# A nanobody against the head-tail connector protein from Lactobacillus

Target, the head-tail connector protein (possibly one domain of it): MTDSTGVTVDDLRDYLASDAPDEFLQRLIDEAEYDAHHIVGDDIPIERCRQNRDFNQAVRILADYDNASRGAQDSQAHAYPRSFLYRMNQCKWTLRRNADGSE

Starting nanobody, numbered here straight along the chain rather than by an antibody scheme: QVQLVESGGGLVQPGGSLRLSCAASGFTISSSAMSWVRQAPGEGFEWVSSISEDGTTQDGDSAKGRFTTSRDDAKNTLYLQMSNLQPEDTGVYYCATSRQYANGILLLSWGQGTQVTVSS

Predicted structure:
Amino acid sequence: MTDSTGVTVDDLRDYLASDAPDEFLQRLIDEAEYDAHHIVGDDIPIERCRQNRDFNQAVRILADYDNASRGAQDSQAHAYPRSFLYRMNQCKWTLRRNADGSE
Amino acid sequence: QVQLVESGGGLVQPGGSLRLSCAASGFTISSSAMSWVRQAPGEGFEWVSSISEDGTTQDGDSAKGRFTTSRDDAKNTLYLQMSNLQPEDTGVYYCATSRQYANGILLLSWGQGTQVTVSS
Repeated sequence: MTDSTGVTVDDLRDYLASDAPDEFLQRLIDEAEYDAHHIVGDDIPIERCRQNRDFNQAVRILADYDNASRGAQDSQAHAYPRSFLYRMNQCKWTLRRNADGSE
Repeated sequence: QVQLVESGGGLVQPGGSLRLSCAASGFTISSSAMSWVRQAPGEGFEWVSSISEDGTTQDGDSAKGRFTTSRDDAKNTLYLQMSNLQPEDTGVYYCATSRQYANGILLLSWGQGTQVTVSS
């Protein structure tokens, strides 16, 4: 897919099978993207992250987790879902390897 | 500056053994959780094992019973002792700094890797 623009409200709605308002789903996406982007590294533009399939899947996973947990992830910041961590590691590998070949 | 340099890879016959080393500089190795990961050509990376700051190890499914991760704090070096190697263990092995979470590990920095080839 050459043209991903990241997780959209329609994407998350389908992923969660949710009737929630667009604004609520957008907040879940925004919070998940903020956390995921920070984990990848703030030096990587969010636009590059949104083109990565593992990043987008991590955002869906975290949004789902946050929806089910109602924002409890901060008190359990070290309890991210295992599948989220797996996807974050894969996308970091892809997004950050470009530096080792062009130094 | 954090640097990780892997070494000790090579060509080995099935059933053979290798010890990989990872020399760390720019930080004290016991101050971070450390991990070994590997990548076969054309595939994503696979987590092999980790060692926490206090020396507790965790092994991935592919490593269980065959590989031992250890750390020499005086030499600032991480080790992976591999035994009973099989062709599916072929790949580039990387050491990495990692951050521990309750449900898993997040990889932070990697070295250049060392090639392990298991072939008859």

Structures and binding effects alike are computed, not measured; they are plausible, but only predictions.

## Ala102Thr/Asn103Tyr

What changes when two neighbors in the binder's third hypervariable loop, CDR3, are replaced together? In the parent sequence, meaning the best design so far, Ala102 makes only slight contact with the target's Ala79. Asn103 uses its side chain to hydrogen-bond the backbone of target Ala79 and Tyr80, and rests against Arg82.

The modelled interface improves, and the double mutant becomes the parent sequence. Thr102 now hydrogen-bonds the backbone of target His78 through both its side chain and its own backbone. Tyr103 lies against Ala79 and Arg82, with a backbone hydrogen bond to Arg82. Tyrosine's larger aromatic surface may outweigh the lost asparagine bonds, but the two mutations are not separated.

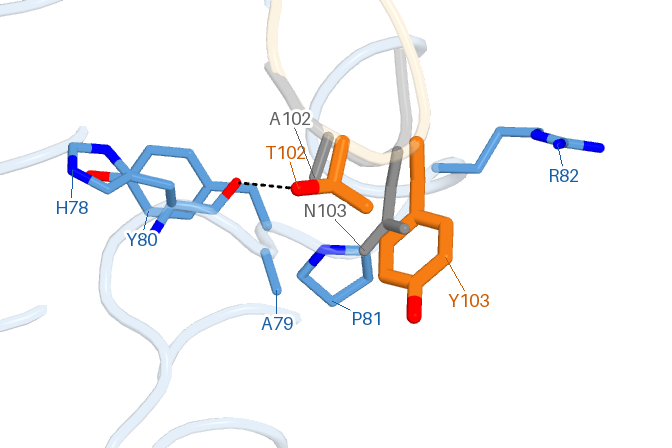
Ala102Thr and Asn103Tyr near target residues His78, Ala79, Tyr80, Pro81 and Arg82, with old side chains gray, new ones orange and the target's blue. The close-ups each come from a single predicted structure, whose polar contacts are dashed; the description keeps to bonds found in a majority of the models.

## Tyr101Leu/Tyr103Ala/Leu107Ala

How much do three larger CDR3 side chains matter? Tyr101 sits against target His78, Tyr80 and Leu85; Tyr103 covers Ala79 and Arg82; Leu107 touches Asn89 and forms backbone hydrogen bonds to Asn89 and Lys92. All three are cut down at once.

The triple mutant ranks far lower than the parent sequence, which stays in place. The model no longer settles on a trustworthy placement, so no new contacts can be read. Losing this much side-chain surface together is a likely cause, though the round cannot say which loss weighs most.

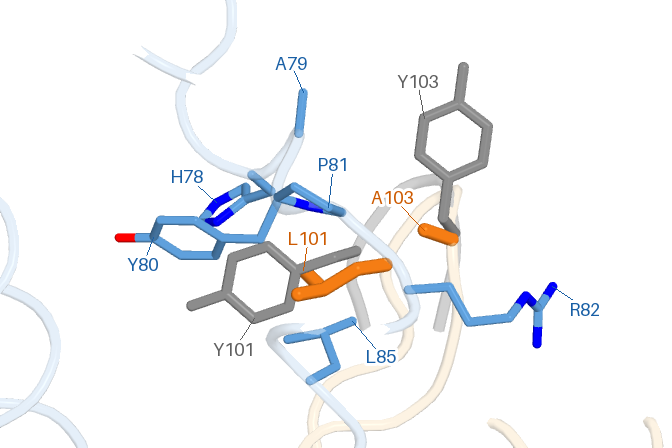
Tyr101Leu and Tyr103Ala near target residues His78, Ala79, Tyr80, Pro81, Arg82 and Leu85.

## Thr102Val/Leu106Phe/Leu108Asp

What if CDR3 trades a hydroxyl for a methyl, gains a ring and takes on a negative charge? Thr102 hydrogen-bonds the backbone of target His78, Leu106 rests on Ile39, and Leu108 lightly grazes Lys92.

Predicted affinity is far lower, and the parent sequence is kept. The binding pose becomes uncertain. Valine cannot replace threonine's side-chain hydrogen bond, which may contribute, but the phenylalanine and aspartate are equally open to suspicion. An acid near Lys92 is evidently not enough to rescue the combination.

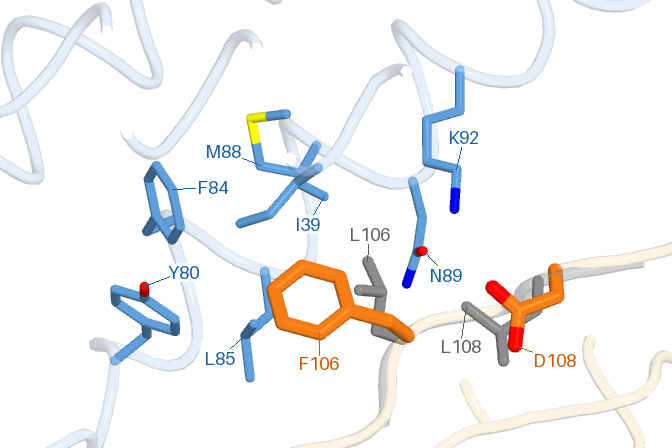
Leu106Phe and Leu108Asp near target residues Ile39, Tyr80, Phe84, Leu85, Met88, Asn89 and Lys92.

## Leu107Asn

Does position 107 need a greasy side chain, or will a polar one of similar size serve? Leu107, in CDR3, lies against target Asn89, while its backbone hydrogen-bonds Asn89 and Lys92.

This single mutation is strongly disfavored by the calculation, so Leu107 remains. The model offers no reliable pose from which to judge the backbone bonds. The plainest inference is that a polar amide is a poor substitute for leucine's hydrophobic surface here.

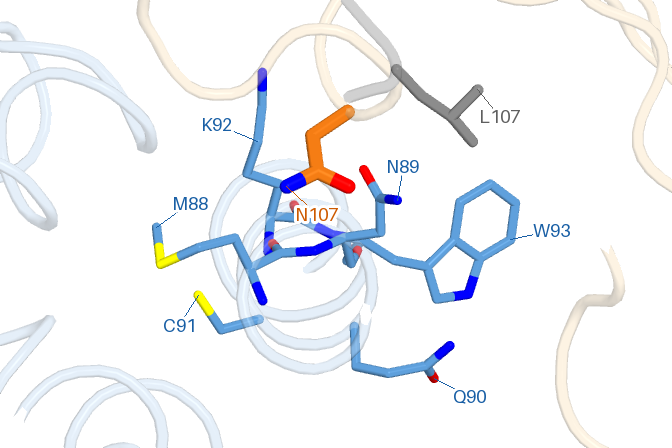
Leu107Asn, laid onto the earlier design's pose, near target residues Met88, Asn89, Gln90, Cys91, Lys92 and Trp93.

## Glu53Arg/Ile105Phe/Leu108Val

Can a charge reversal in CDR2, the second hypervariable loop, combine with two hydrophobic swaps in CDR3? Glu53 has no steady contact with the target. Ile105 forms a backbone hydrogen bond to Asn89, and Leu108 just reaches Lys92.

The triple mutant ranks better and becomes the parent sequence. Arg53 still has no steady contact, Phe105 keeps the backbone bond, and Val108 still only grazes Lys92. Elsewhere, Thr102 gives up its hydrogen bonds to His78 and settles against Ala79, while Leu106 adds contact with Leu85. That extra hydrophobic contact may help, but nothing here isolates the mutation responsible.

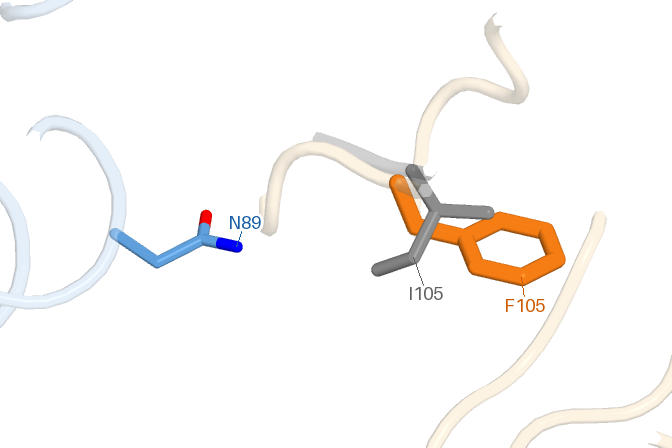
Ile105Phe near target residue Asn89.

## Tyr103Ile

Is it tyrosine's ring that counts at position 103, or just hydrophobic bulk? In the parent sequence, Tyr103 covers target Ala79 and Arg82.

With isoleucine, the modelled interface deteriorates sharply; Tyr103 stays. Ile103 touches Pro81 and Arg82 but misses Ala79, and neighboring Thr102 loses its own contact with Ala79. The smaller, non-aromatic side chain probably covers this patch less well.

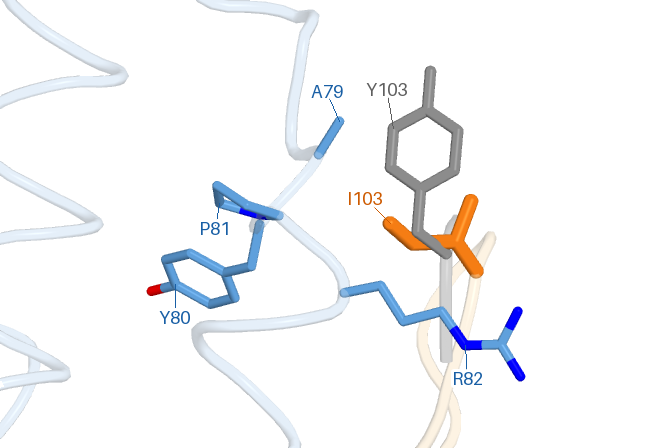
Tyr103Ile near target residues Ala79, Tyr80, Pro81 and Arg82.

## Gly104Ile

What does a branched side chain do where CDR3 has none? Gly104 makes only marginal contact with target Leu85.

The mutant ranks far worse, and the parent sequence is unchanged. No dependable pose emerges. Isoleucine adds bulk and restricts a backbone that glycine leaves flexible; either effect could disturb the loop, even though Gly104 itself contributes little contact.

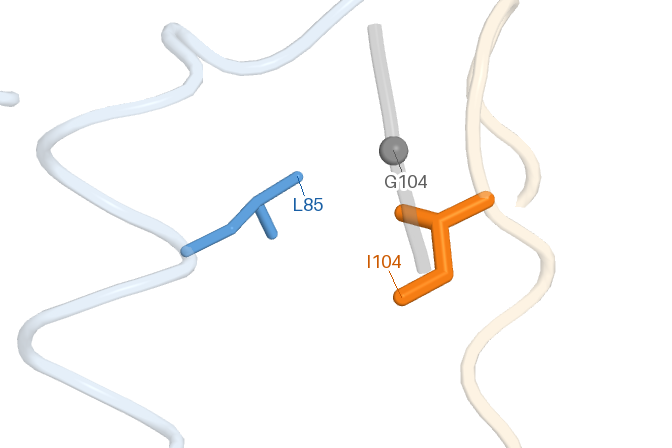
Gly104Ile near target residue Leu85.

## Leu107Ile

Asparagine has been tried at position 107, but what of another hydrophobic residue? Leu107 supplies backbone hydrogen bonds to target Asn89 and Lys92.

The calculation sees essentially no difference, and leucine is retained. Ile107 preserves both backbone bonds and also touches Trp93. The two side chains are equally hydrophobic in broad terms and the same size, which fits the near tie; the added contact brings no visible gain.

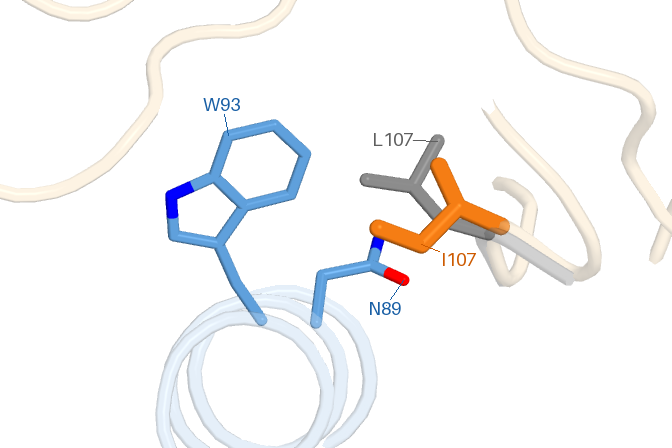
Leu107Ile near target residues Asn89 and Trp93.

## Tyr101Leu

What happens when leucine replaces Tyr101 on its own? The tyrosine spans target His78, Tyr80 and Leu85.

Predicted affinity is much lower, so the parent sequence holds. Leu101 keeps only the contact with Leu85, and Tyr103 loses its hold on Arg82. The likely reason is size and aromaticity: leucine satisfies the greasy neighbor but covers less of the surface around it.

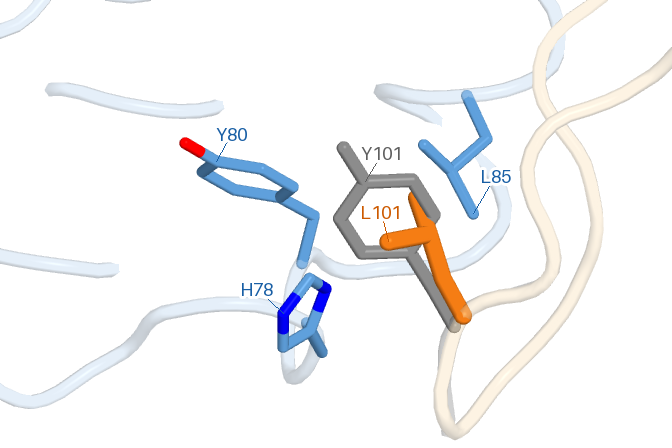
Tyr101Leu near target residues His78, Tyr80 and Leu85.

## Tyr101Ile/Leu106Tyr/Leu107Ile

Could an aromatic residue work at 106 instead of 101? Tyr101 contacts target His78, Tyr80 and Leu85, and Leu106 sits between Ile39 and Leu85. Leu107, bound through its backbone to Asn89 and Lys92, becomes isoleucine as well.

The combination falls far behind the parent sequence, which is kept. Its pose cannot be trusted. Since Leu107Ile alone is nearly neutral, suspicion shifts to the other two mutations: a missing ring at 101, a larger and more polar side chain at 106, or both.

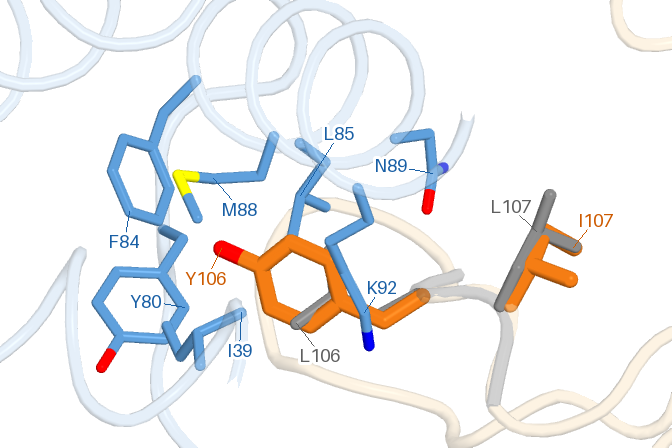
Leu106Tyr and Leu107Ile, laid onto the earlier design's pose, near target residues Ile39, Tyr80, Phe84, Leu85, Met88, Asn89 and Lys92.

## Tyr101Trp/Leu106Val

Will a bigger aromatic residue at 101 pair with a smaller aliphatic one at 106? Here Tyr101 meets target His78, Tyr80 and Leu85, and Leu106 meets Ile39 and Leu85.

The calculation strongly disfavors the pair, and neither mutation is adopted. Without a confident placement, the contacts do not explain why. Tryptophan may be too bulky, or valine too short, but the round does not distinguish them.

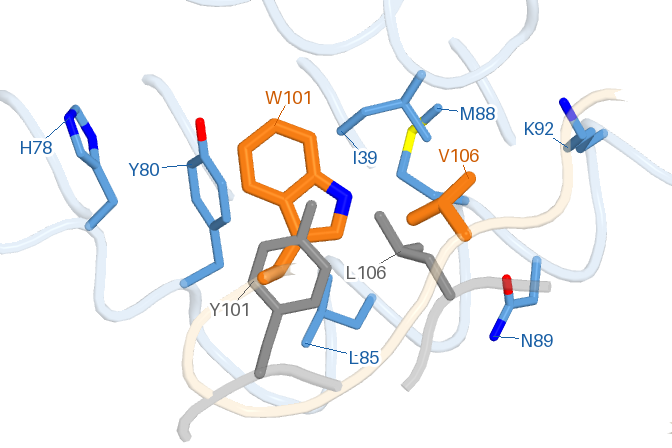
Tyr101Trp and Leu106Val near target residues Ile39, His78, Tyr80, Leu85, Met88, Asn89 and Lys92.

## Leu106Ser/Leu107Met

How does a small polar residue fare at 106, beside methionine at 107? Leu106 touches target Ile39 and Leu85; Leu107 contributes backbone hydrogen bonds to Asn89 and Lys92.

The double mutant ranks far lower, leaving the parent sequence as it was. No firm pose survives. Serine offers little hydrophobic surface to Ile39 and Leu85, a plausible cause, although methionine has not been tested alone.

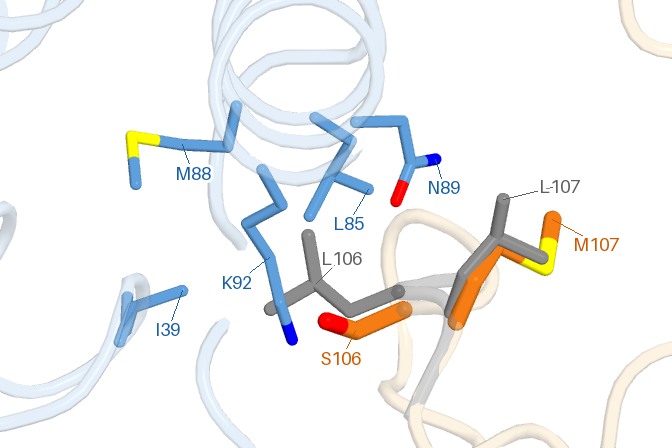
Leu106Ser and Leu107Met, laid onto the earlier design's pose, near target residues Ile39, Leu85, Met88, Asn89 and Lys92.

## Leu106Pro/Leu107Met

And if 106 becomes proline, again with Leu107Met? The parent residues are the same: Leu106 against target Ile39 and Leu85, Leu107 bonded through its backbone to Asn89 and Lys92.

Once more the modelled interface deteriorates badly, and both leucines stay. The placement is unreliable. Proline is nonpolar but stiffens the backbone, which may not suit this loop; methionine's share remains unknown.

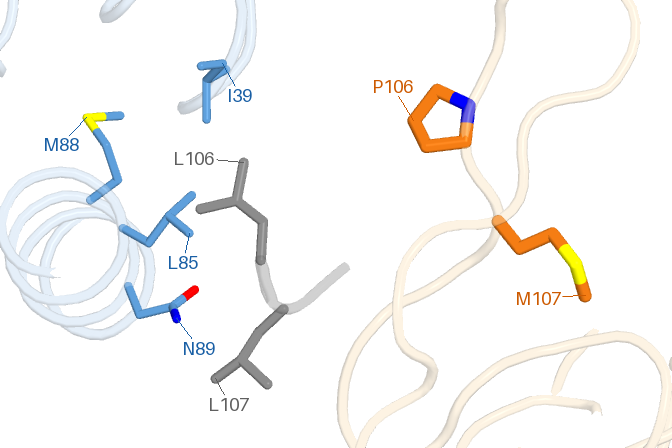
Leu106Pro and Leu107Met, laid onto the earlier design's pose, near target residues Ile39, Leu85, Met88 and Asn89.

## Tyr101Met/Leu107Asp

Can a long, flexible side chain stand in for Tyr101 while 107 turns acidic? Tyr101 covers target His78, Tyr80 and Leu85, and Leu107 bonds through its backbone to Asn89 and Lys92.

Predicted affinity drops steeply; the parent sequence remains. The pose is again unresolved. Methionine lacks a ring and aspartate lacks hydrophobic surface, so either could be to blame. Any attraction between the acid and Lys92 does not save the pair.

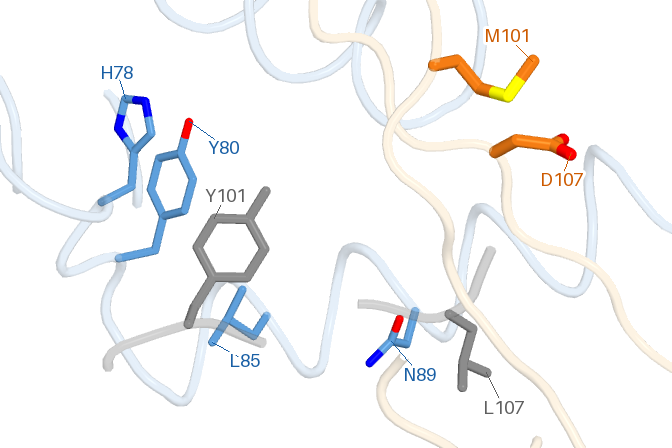
Tyr101Met and Leu107Asp, laid onto the earlier design's pose, near target residues His78, Tyr80, Leu85 and Asn89.

## Leu106Ile

What does moving a single methyl group do at 106? Leu106 lies against target Ile39 and Leu85, and isoleucine has the same atoms in a different branching pattern.

The mutant ranks higher, and Ile106 enters the parent sequence. It touches the same two residues, Ile39 and Leu85, so the listed contacts do not explain the gain. A better fit of the branched side chain is possible, but only a guess.

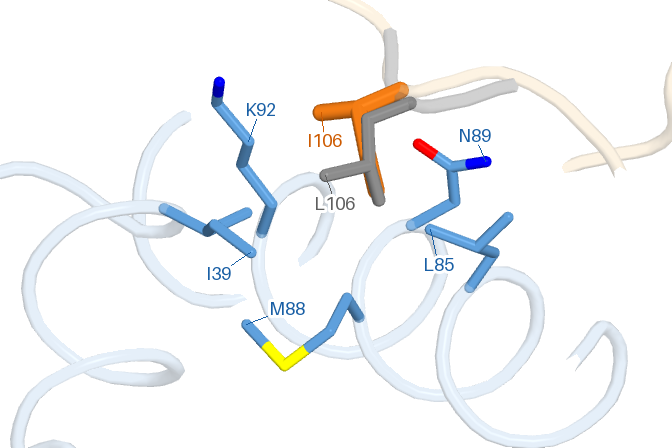
Leu106Ile near target residues Ile39, Leu85, Met88, Asn89 and Lys92.

## Gly104Ala

If isoleucine is a large addition at 104, what about the smallest one, a single methyl? Gly104 still barely meets target Leu85.

Alanine also ranks far worse than the parent sequence, and glycine is kept. The model finds no convincing pose. With both side chains disfavored, the loop probably needs glycine's freedom or its lack of bulk.

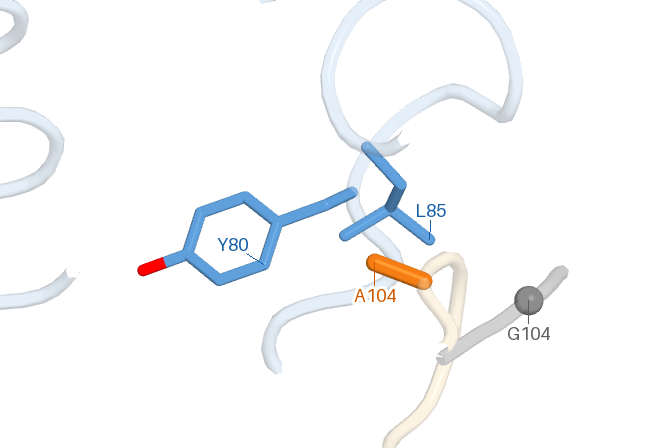
Gly104Ala, laid onto the earlier design's pose, near target residues Tyr80 and Leu85.

## Tyr101Gly/Thr102Ser

What remains if Tyr101 loses its side chain and Thr102 a methyl group? In the current parent sequence, Tyr101 rests on target Tyr80 and Leu85, and Thr102 on Ala79.

The modelled interface deteriorates greatly, and the parent sequence stands. No reliable contacts remain to compare. Removing the whole aromatic side chain is the more drastic change and a likely cause, but serine's effect is not isolated.

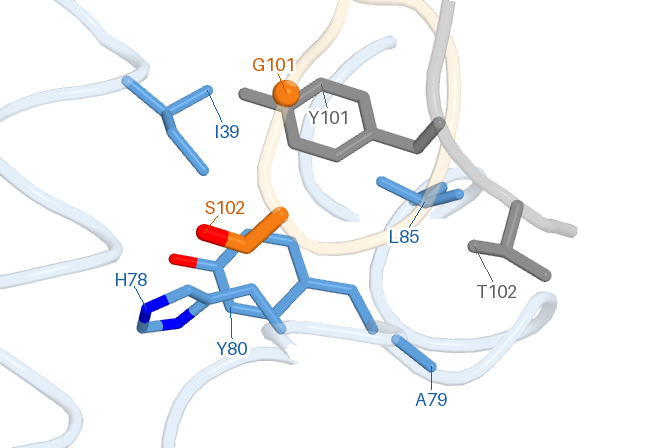
Tyr101Gly and Thr102Ser, laid onto the earlier design's pose, near target residues Ile39, His78, Ala79, Tyr80 and Leu85.

## The design that remains

The best design is the parent sequence carrying Glu53Arg, Ala102Thr, Asn103Tyr, Ile105Phe, Leu106Ile and Leu108Val. It ranks far better than the starting nanobody, with moderate confidence in its modelled interface.

Final nanobody: QVQLVESGGGLVQPGGSLRLSCAASGFTISSSAMSWVRQAPGEGFEWVSSISRDGTTQDGDSAKGRFTTSRDDAKNTLYLQMSNLQPEDTGVYYCATSRQYTYGFILVSWGQGTQVTVSS

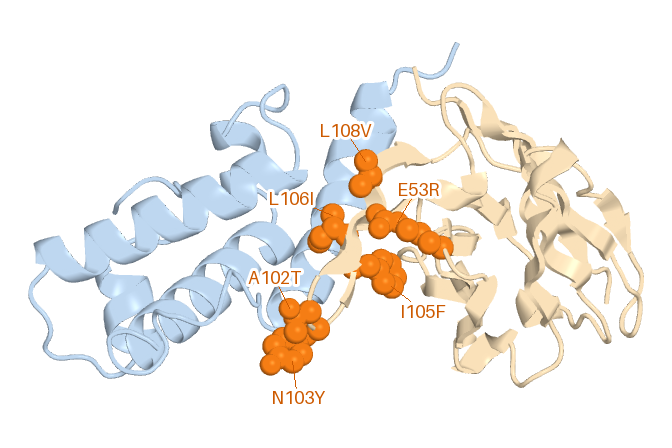
The whole final complex, with the target pale blue, the binder pale orange, and the side chains that differ from the start as orange spheres.

## What this target wants from a binder

The predictions favor a mostly hydrophobic and aromatic CDR3. Tyrosine is the best choice seen at 101, facing target Tyr80 and Leu85: leucine alone is much worse, and every other replacement fails in combination. Tyrosine also suits 103, against Ala79 and Arg82, where isoleucine fails alone.

Position 104 should stay glycine, since even alanine is strongly disfavored. Position 106 wants a compact aliphatic side chain toward Ile39 and Leu85. Isoleucine beats leucine there, while phenylalanine, tyrosine, valine, serine and proline appear only in failed combinations, so their individual effects remain uncertain. At 107, leucine and isoleucine are nearly equivalent and asparagine is poor; aspartate, alanine and methionine are doubtful, each tested only alongside other changes.

Threonine at 102, phenylalanine at 105 and valine at 108 belong to favored combinations, but their separate contributions are unknown. So is that of Arg53, which makes no steady contact.

The binder's framework matters too: Val37, Gln39, Phe45, Tyr94 and Trp110 gather around target Trp93, and Gln39 also hydrogen-bonds Trp93 and Arg97. None of these was varied, so keeping them is a cautious inference from the modelled contacts. Above all, the predictions advise against trimming the aromatic residues at 101 and 103, adding any side chain at 104, or placing a polar one at 107.